# Nanobody variants against Hha

The target was the hemolysin expression modulator Hha from Gammaproteobacteria.

Target sequence: MEVKTKEDWLYQFRRCSSRETLEKVISHTRYKLTLAELEAFNSAVDHRLAELTMNKLYDRVPASVWKYVT

Starting nanobody, numbered sequentially along its chain: EVQLVESGGGLVQPGRSLTLSCAASGFTFSFMVRGWYRQAPGKQRELVAAITFFGTKYADSVKGRFTISRDNAKNSIYLQMNSLRPEDTALYYCAKYPYAGFLSFDESDVNYWGQGTQVTVSS

Structure prediction before any mutation:
């Protein structure tokens, strides 16, 4: 059984067009994850939040973006 | 714009309790990492407690006495401070990090601060 990568999670999260939708998805998914899966999941959540905040897709989120994430 | 407003500070005797509150105004993602820092006169600001999607973190000096909690419906976090000591005297700040899952707790990553509420523990 393969553990999803950050990129796998991010691809899924990019189907969410709003913070509210993302919040629902992570609430449903979070309690099902093993410790091995959490790091990639968490990194993808934060990456997608930055994308939604800026309304822009990133390969790597620029350091300056984080000050705008609410 | 996000604003963080602390309340609940005051003057109390050693051994007593206080509850601090921090309400966020503006739009925020419910699972963002939030925390409490404190700064005593002449000292560096230090992390007291943080709350994440996955759990809580405490400074060693407050473990067992302080409890952080979160109420997402009110966009608020709380710090229950029991068994207060004179050493707990400080200006207490609430803080918001720009992430939900990343757990560095580096003060430099905080992107919003409250103005602070004073807690004074004295006879």
């Amino acid at each position: 059984m393969e553990v999803k990568t950050k990129e796998d999670w991010l691809y899924q999260f990019r189907r969410c067009s709003s913070r509210e939708t993302l919040e629902k998805v992570i609430s449903h998914t979070r309690y099902k994850l093993t410790l091995a899966e959490l790091e990639a999941f968490n990194s993808a959540v934060d990456h997608r939040l930055a994308e939604l905040t800026m309304n822009k897709l990133y390969d790597r989120v620029p350091a300056s973006v984080w000050k705008y994430v609410t | 714009e996000v604003q963080l407003v602390e309340s609940g500070g005051g003057l109390v005797q050693p051994g007593r309790s206080l509850t601090l509150s921090c309400a966020a105004s503006g739009f925020t993602f419910s699972f963002m990492v939030r925390g409490w820092y404190r700064q005593a006169p002449g000292k560096q600001r230090e992390l007291v407690a943080a709350i994440t999607f996955f759990g809580t973190k405490y400074a060693d000096s407050v473990k067992g006495r302080f409890t952080i909690s979160r109420d997402n419906a009110k966009n608020s976090i709380y710090l229950q401070m029991n068994s207060l000591r004179p050493e707990d005297t400080a200006l207490y700040y609430c803080a918001k990090y720009p992430y939900a899952g990343f757990l560095s707790f580096d003060e430099s990553d905080v992107n919003y601060w409250g103005q602070g509420t004073q807690v004074t523990v004295s006879s």

All structures and changes in binding described here were computational predictions, with no experiments behind them.

## The CDR3 contacts and the surface around target R30

The first candidate carried A100H/Y112M. In the binder's CDR3, A100 had made a backbone hydrogen bond to target D46, and Y112 had rested against target T70. The pair was predicted to be harmful, so the starting design remained the incumbent. The variant could not be placed reliably on Hha. Histidine may have crowded the loop near D46, though the lost tyrosine could also have mattered.

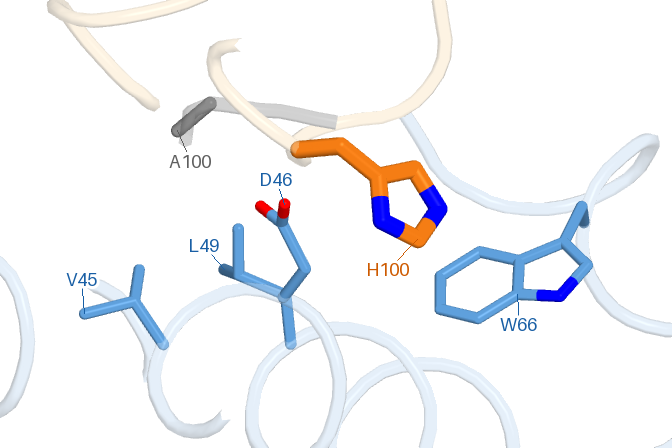
A100H overlaid on the earlier pose, with the old side chain gray, the new one orange and target V45, D46, L49 and W66 blue. The close-ups each come from a single predicted structure, whose polar contacts are dashed; a bond that most other predictions lack is treated as absent in the text.

In F27D/M32Y/F53E, binder F27 had only grazed target T70, M32 had touched target L49, and F53 had met target R30 through packing and a backbone hydrogen bond. The combination was predicted to be harmless but brought no clear gain, and it was not kept. D27 made a backbone hydrogen bond to target R19, Y32 reached target V69 and T70, and E53 formed a salt bridge with R30. Hydrogen bonds lost at binder S30, K96 and N111 may have offset these additions.

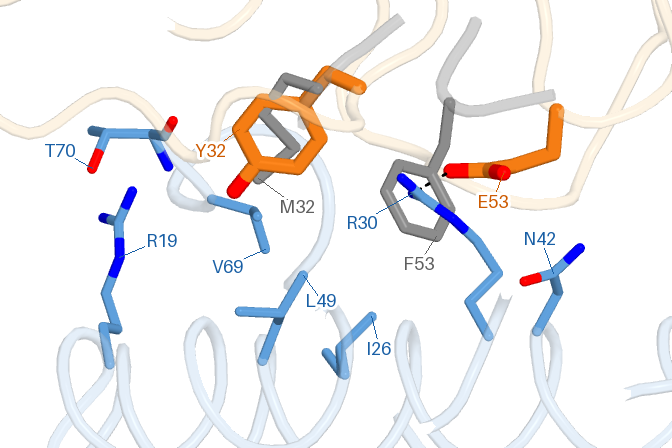
M32Y and F53E with target R30, L49, V69 and T70.

F53L/A100K changed the binder residues that had contacted target R30 and D46, respectively. It was expected to reduce affinity and was dropped. No dependable pose emerged. Lysine might seem a natural partner for aspartate, but A100 had bonded through its backbone, and a long side chain may not have fitted there.

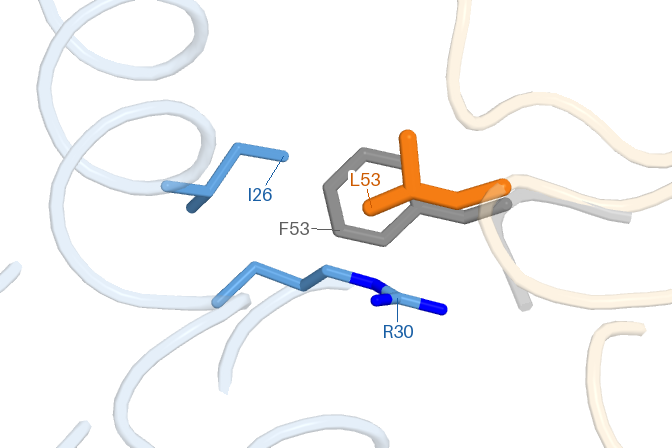
F53L overlaid on the earlier pose beside target I26 and R30.

## CDR2 and the neighboring CDR1 contacts

F53L/F54W altered adjacent CDR2 residues: F53 had lain against target R30, and F54 against target R30, L38 and N42. This candidate was expected to enhance affinity greatly and became the incumbent. L53 kept the R30 contacts and added target I26. W54 extended the packing to target L33 and F41 and hydrogen-bonded to N42. Tryptophan offers a broader ring than phenylalanine as well as an NH donor, which probably suited this hydrophobic patch with its polar edge. Neither mutation was tested alone.

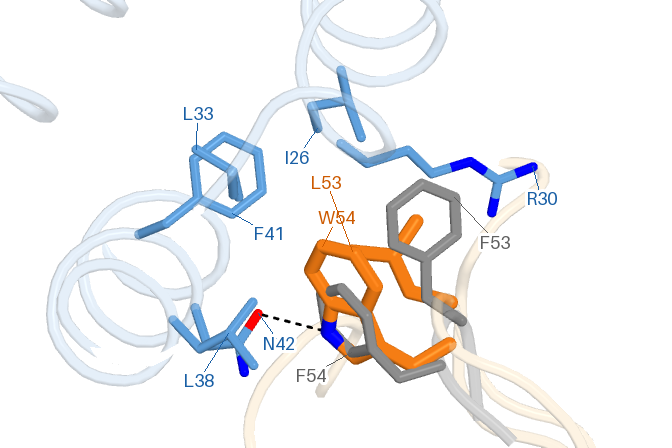
F54W and F53L among target I26, R30, L33, L38, F41 and N42.

Next came S30H/F102N. Binder S30 had hydrogen-bonded to target E23 through both backbone and side chain, while F102 had made a backbone hydrogen bond to target D46. Predicted to be helpful, both mutations were carried forward. H30 preserved the bonds to E23 and also packed against it, and N102 preserved the bond to D46. The extra packing or a more polar residue at 102 may have contributed, but the contacts did not separate the two.

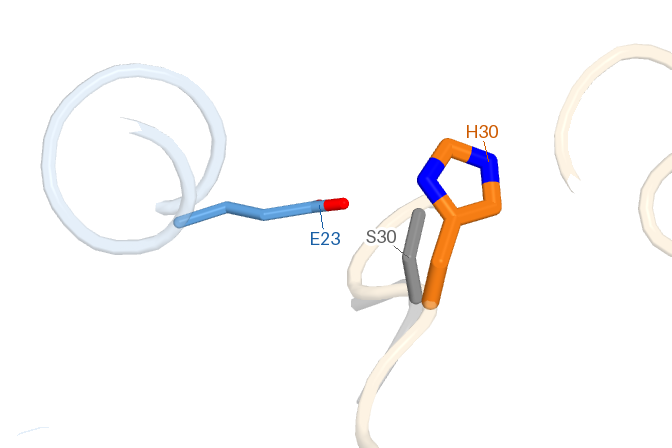
S30H beside target E23.

L53E/W54S replaced the binder's leucine on target I26 and R30 and its tryptophan on the patch around target L38. The change was expected to hurt, and the incumbent stayed. E53 gained a salt bridge to R30 and a hydrogen bond to target N42, but S54 found no stable partner and the binder shifted. The new polar contacts apparently could not make up for the lost hydrophobic packing.

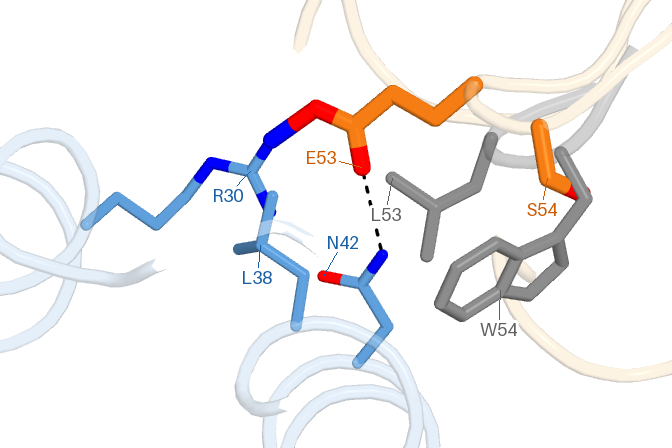
L53E and W54S near target R30, L38 and N42, with the old binder overlaid on the new pose.

T28V/H30S/M32S fell entirely within CDR1. T28 had brushed target E20 and E23, H30 had bonded to E23, and M32 had leaned on target L49. This set was expected to help and became the new incumbent. S30 retained the E23 contacts, suggesting that histidine had not been needed, while V28 and S32 made only glancing contact. The gains appeared nearby: binder F27 settled against target R19 and E20, and binder F29 formed a backbone-to-backbone hydrogen bond with target T70. Smaller side chains at 30 and 32 may have let the loop sit closer.

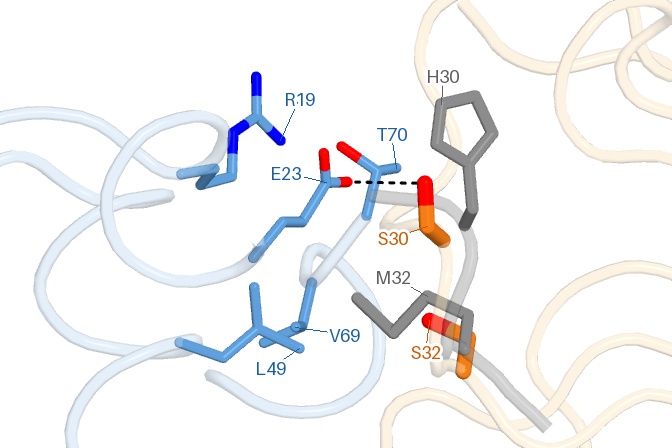
H30S and M32S with target R19, E23, L49, V69 and T70.

## Target D46, the C-terminal segment and the flanking loops

G101N/N111I changed CDR3, where G101 had made a backbone hydrogen bond to target D46 and N111 had bonded to the backbone of target W66, K67 and V69. It was predicted to be very harmful and was discarded. Its binding mode was uncertain. Isoleucine cannot reproduce the hydrogen bonds of an asparagine side chain, and replacing glycine may also have strained the loop.

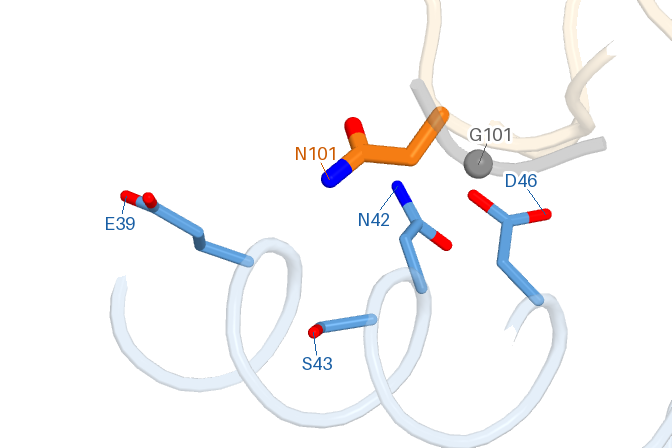
G101N near target E39, N42, S43 and D46.

S30I/L53R/P98S spanned all three binder loops. S30 had bonded to target E23, L53 had touched target I26 and R30, and P98 had sat against target W66 and V69. Affinity was expected to fall sharply, and the candidate was set aside. With no trustworthy pose, plausible causes included the missing serine hydroxyl, repulsion between R53 and target R30, and a looser CDR3 without proline.

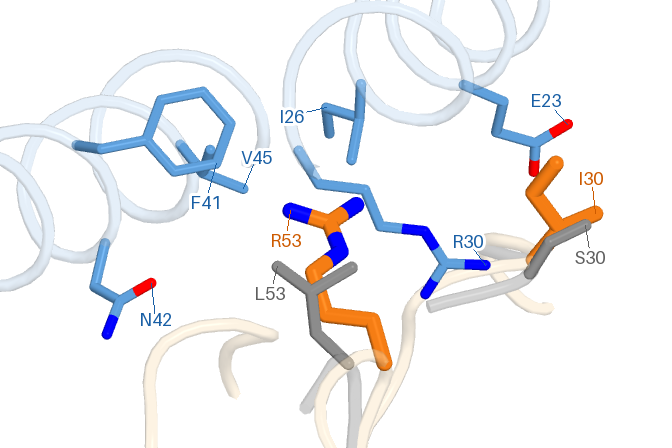
L53R and S30I overlaid on the earlier pose near target E23, I26, R30 and N42.

W54F/Y99R exchanged the binder's tryptophan on the target L38 patch and its tyrosine against target D46 and W66. The pair was expected to hurt badly and was not adopted. F54 lacked tryptophan's contacts with target R30 and F41 and its hydrogen bond to target N42, and some CDR1 packing disappeared too. R99 still touched D46 and W66 but formed no salt bridge. Reduced aromatic surface at both sites was a likely cause.

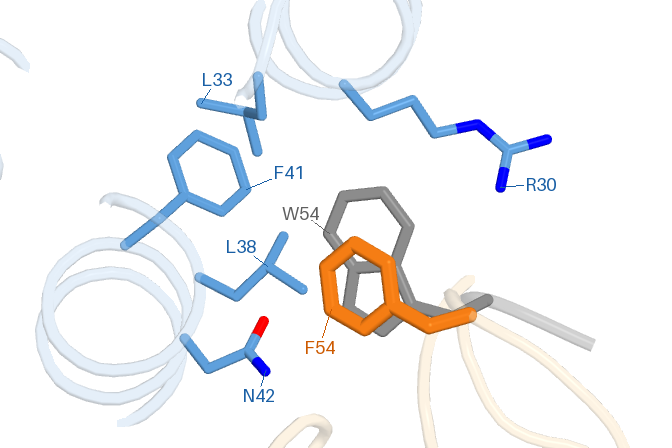
W54F against target R30, L33, L38, F41 and N42.

In P98N/G101R/N102F, the binder's proline had packed against target W66 and V69, while G101 and N102 had both made backbone hydrogen bonds to target D46. These mutations were predicted to be strongly harmful, leaving the incumbent in place. The complex could not be modelled with confidence. Proline restricts a backbone and glycine permits unusual turns, so removing both may have undone the shape that fitted around D46.

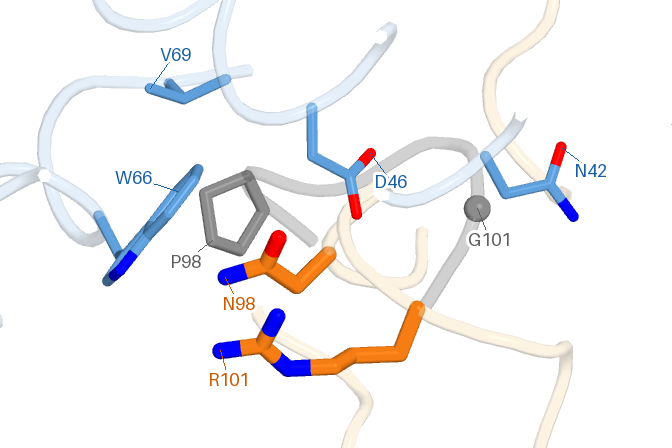
P98N and G101R with target N42, D46, W66 and V69.

## The aromatic contacts and the CDR3 turn

F29Y/G101D/Y112R involved binder F29, which had nestled among target R19, L22, E23, I26 and L49, along with G101 at target D46 and Y112 on target T70. The candidate was expected to reduce affinity greatly and was rejected. No reliable placement was found. A hydroxyl at 29 may have been unwelcome among the nonpolar groups, and D101 could have repelled D46, but the effects were not separable from that of Y112R.

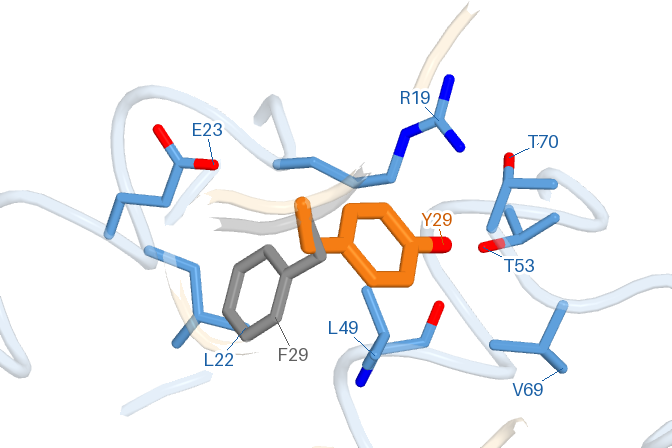
F29Y overlaid on the earlier pose among target R19, L22, E23, L49 and T70.

F29D/G101T again changed the binder ring beside target L22 and I26 and the glycine bonded to target D46. It was predicted to be highly harmful and went no further. Here too the pose was unresolved. Burying aspartate among hydrophobic side chains is generally costly, and branched threonine may have distorted the CDR3 turn.

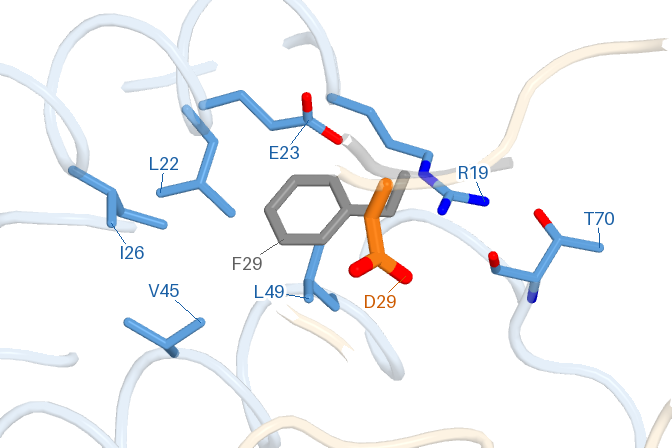
F29D with target R19, L22, E23, I26, V45 and L49.

With Y99G/G101R, the binder gave up the tyrosine on target D46 and W66 and the glycine bonded to D46. This was expected to hurt considerably, so neither mutation was kept. G99 scarcely reached the target. R101 kept the backbone bond and touched target N42, S43 and D46, but binder N102 lost its bond to D46. A large residue could therefore be modelled at 101, although it or the missing ring may have disturbed the loop.

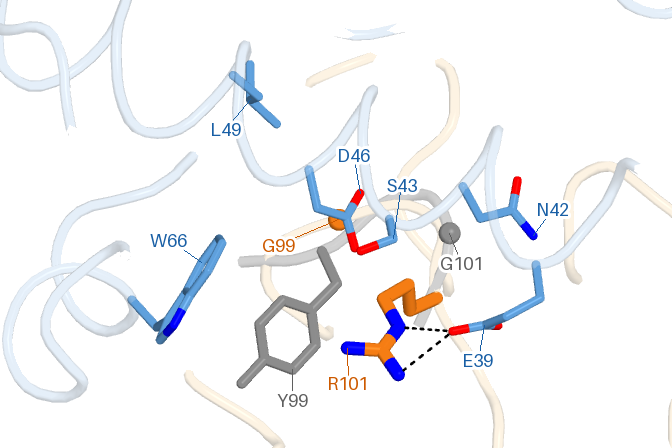
G101R and Y99G near target N42, S43, D46, L49 and W66.

W54F/N102F restored starting residues where binder W54 had covered the target L38 patch and N102 had bonded to target D46. The reversion was predicted to be harmful and was not retained. F102 kept the backbone bond, whereas F54 lost both packing and hydrogen bonding with target N42, making position 54 the likelier cause. The penalty was smaller than for W54F/Y99R, which suggested that Y99R had carried a cost of its own.

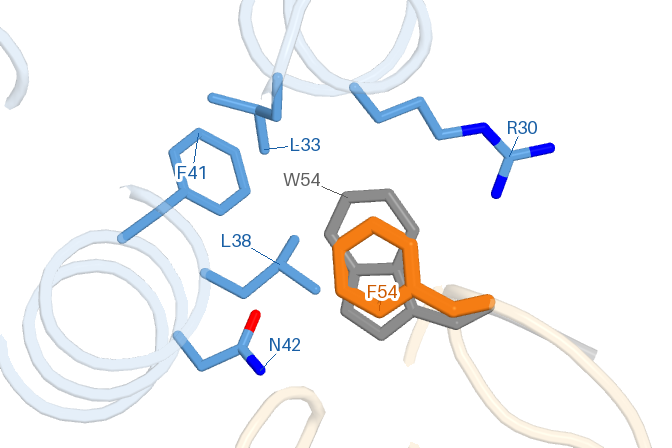
W54F beside target R30, L33, L38, F41 and N42.

F27K/Y99M replaced binder F27, which had packed against target R19, E20 and T70, and Y99, which had lain on target D46 and W66. It was expected to reduce affinity substantially, and the incumbent stood. K27 brought a positive charge close to R19. M99 kept tyrosine's partners, but binder N102 and N111 lost hydrogen bonds to target D46 and K67, respectively. Charge repulsion and a less well supported CDR3 may both have contributed.

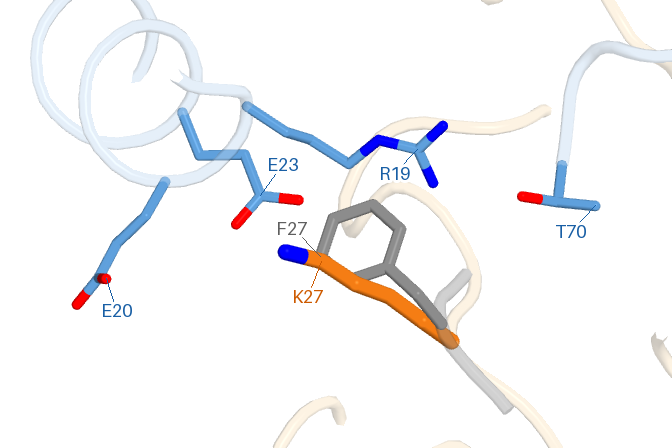
F27K with target R19, E20, E23 and T70.

## The whole interface

The best design came from the T28V/H30S/M32S candidate. It differed from the start by T28V/M32S/F53L/F54W/F102N, which together were expected to enhance affinity greatly.

Final sequence: EVQLVESGGGLVQPGRSLTLSCAASGFVFSFSVRGWYRQAPGKQRELVAAITLWGTKYADSVKGRFTISRDNAKNSIYLQMNSLRPEDTALYYCAKYPYAGNLSFDESDVNYWGQGTQVTVSS

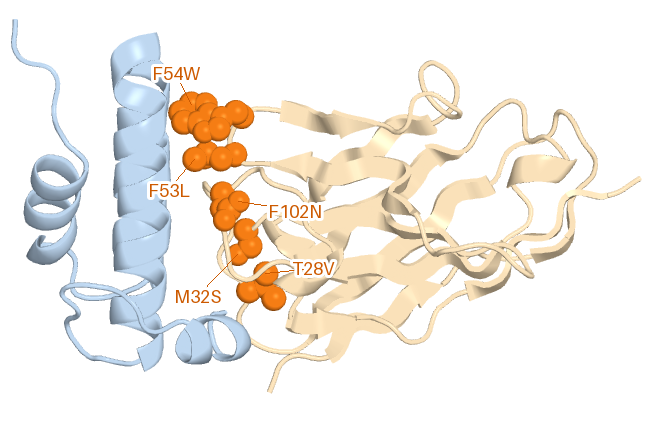
The final complex, with Hha pale blue, the binder pale orange and side chains that differ from the start as orange spheres.

In CDR2, the predictions favored leucine at 53 against target I26 and R30, together with tryptophan at 54 covering target L33, L38 and F41 and bonding to N42. In CDR1, they favored phenylalanines at 27 and 29 along the target helix bearing R19 and I26, a hydrogen-bonding serine or histidine at 30 for target E23, and possibly a small residue at 32.

In CDR3, the preferred arrangement placed P98 and Y99 on target W66 and presented the backbone of A100, G101 and N102 to target D46. Binder N111 bonded to the target's C-terminal backbone, with Y112 resting on target T70.

Because mutations always came in groups, the warnings about single positions remained inferences. The predictions disfavored binders with a smaller residue at 54, a more polar one at 29, a positive charge at 27 or 53, larger residues at 100 or 101, or replacements for P98, Y99 or N111. They also did not reward trading hydrophobic packing for a salt bridge to target R30.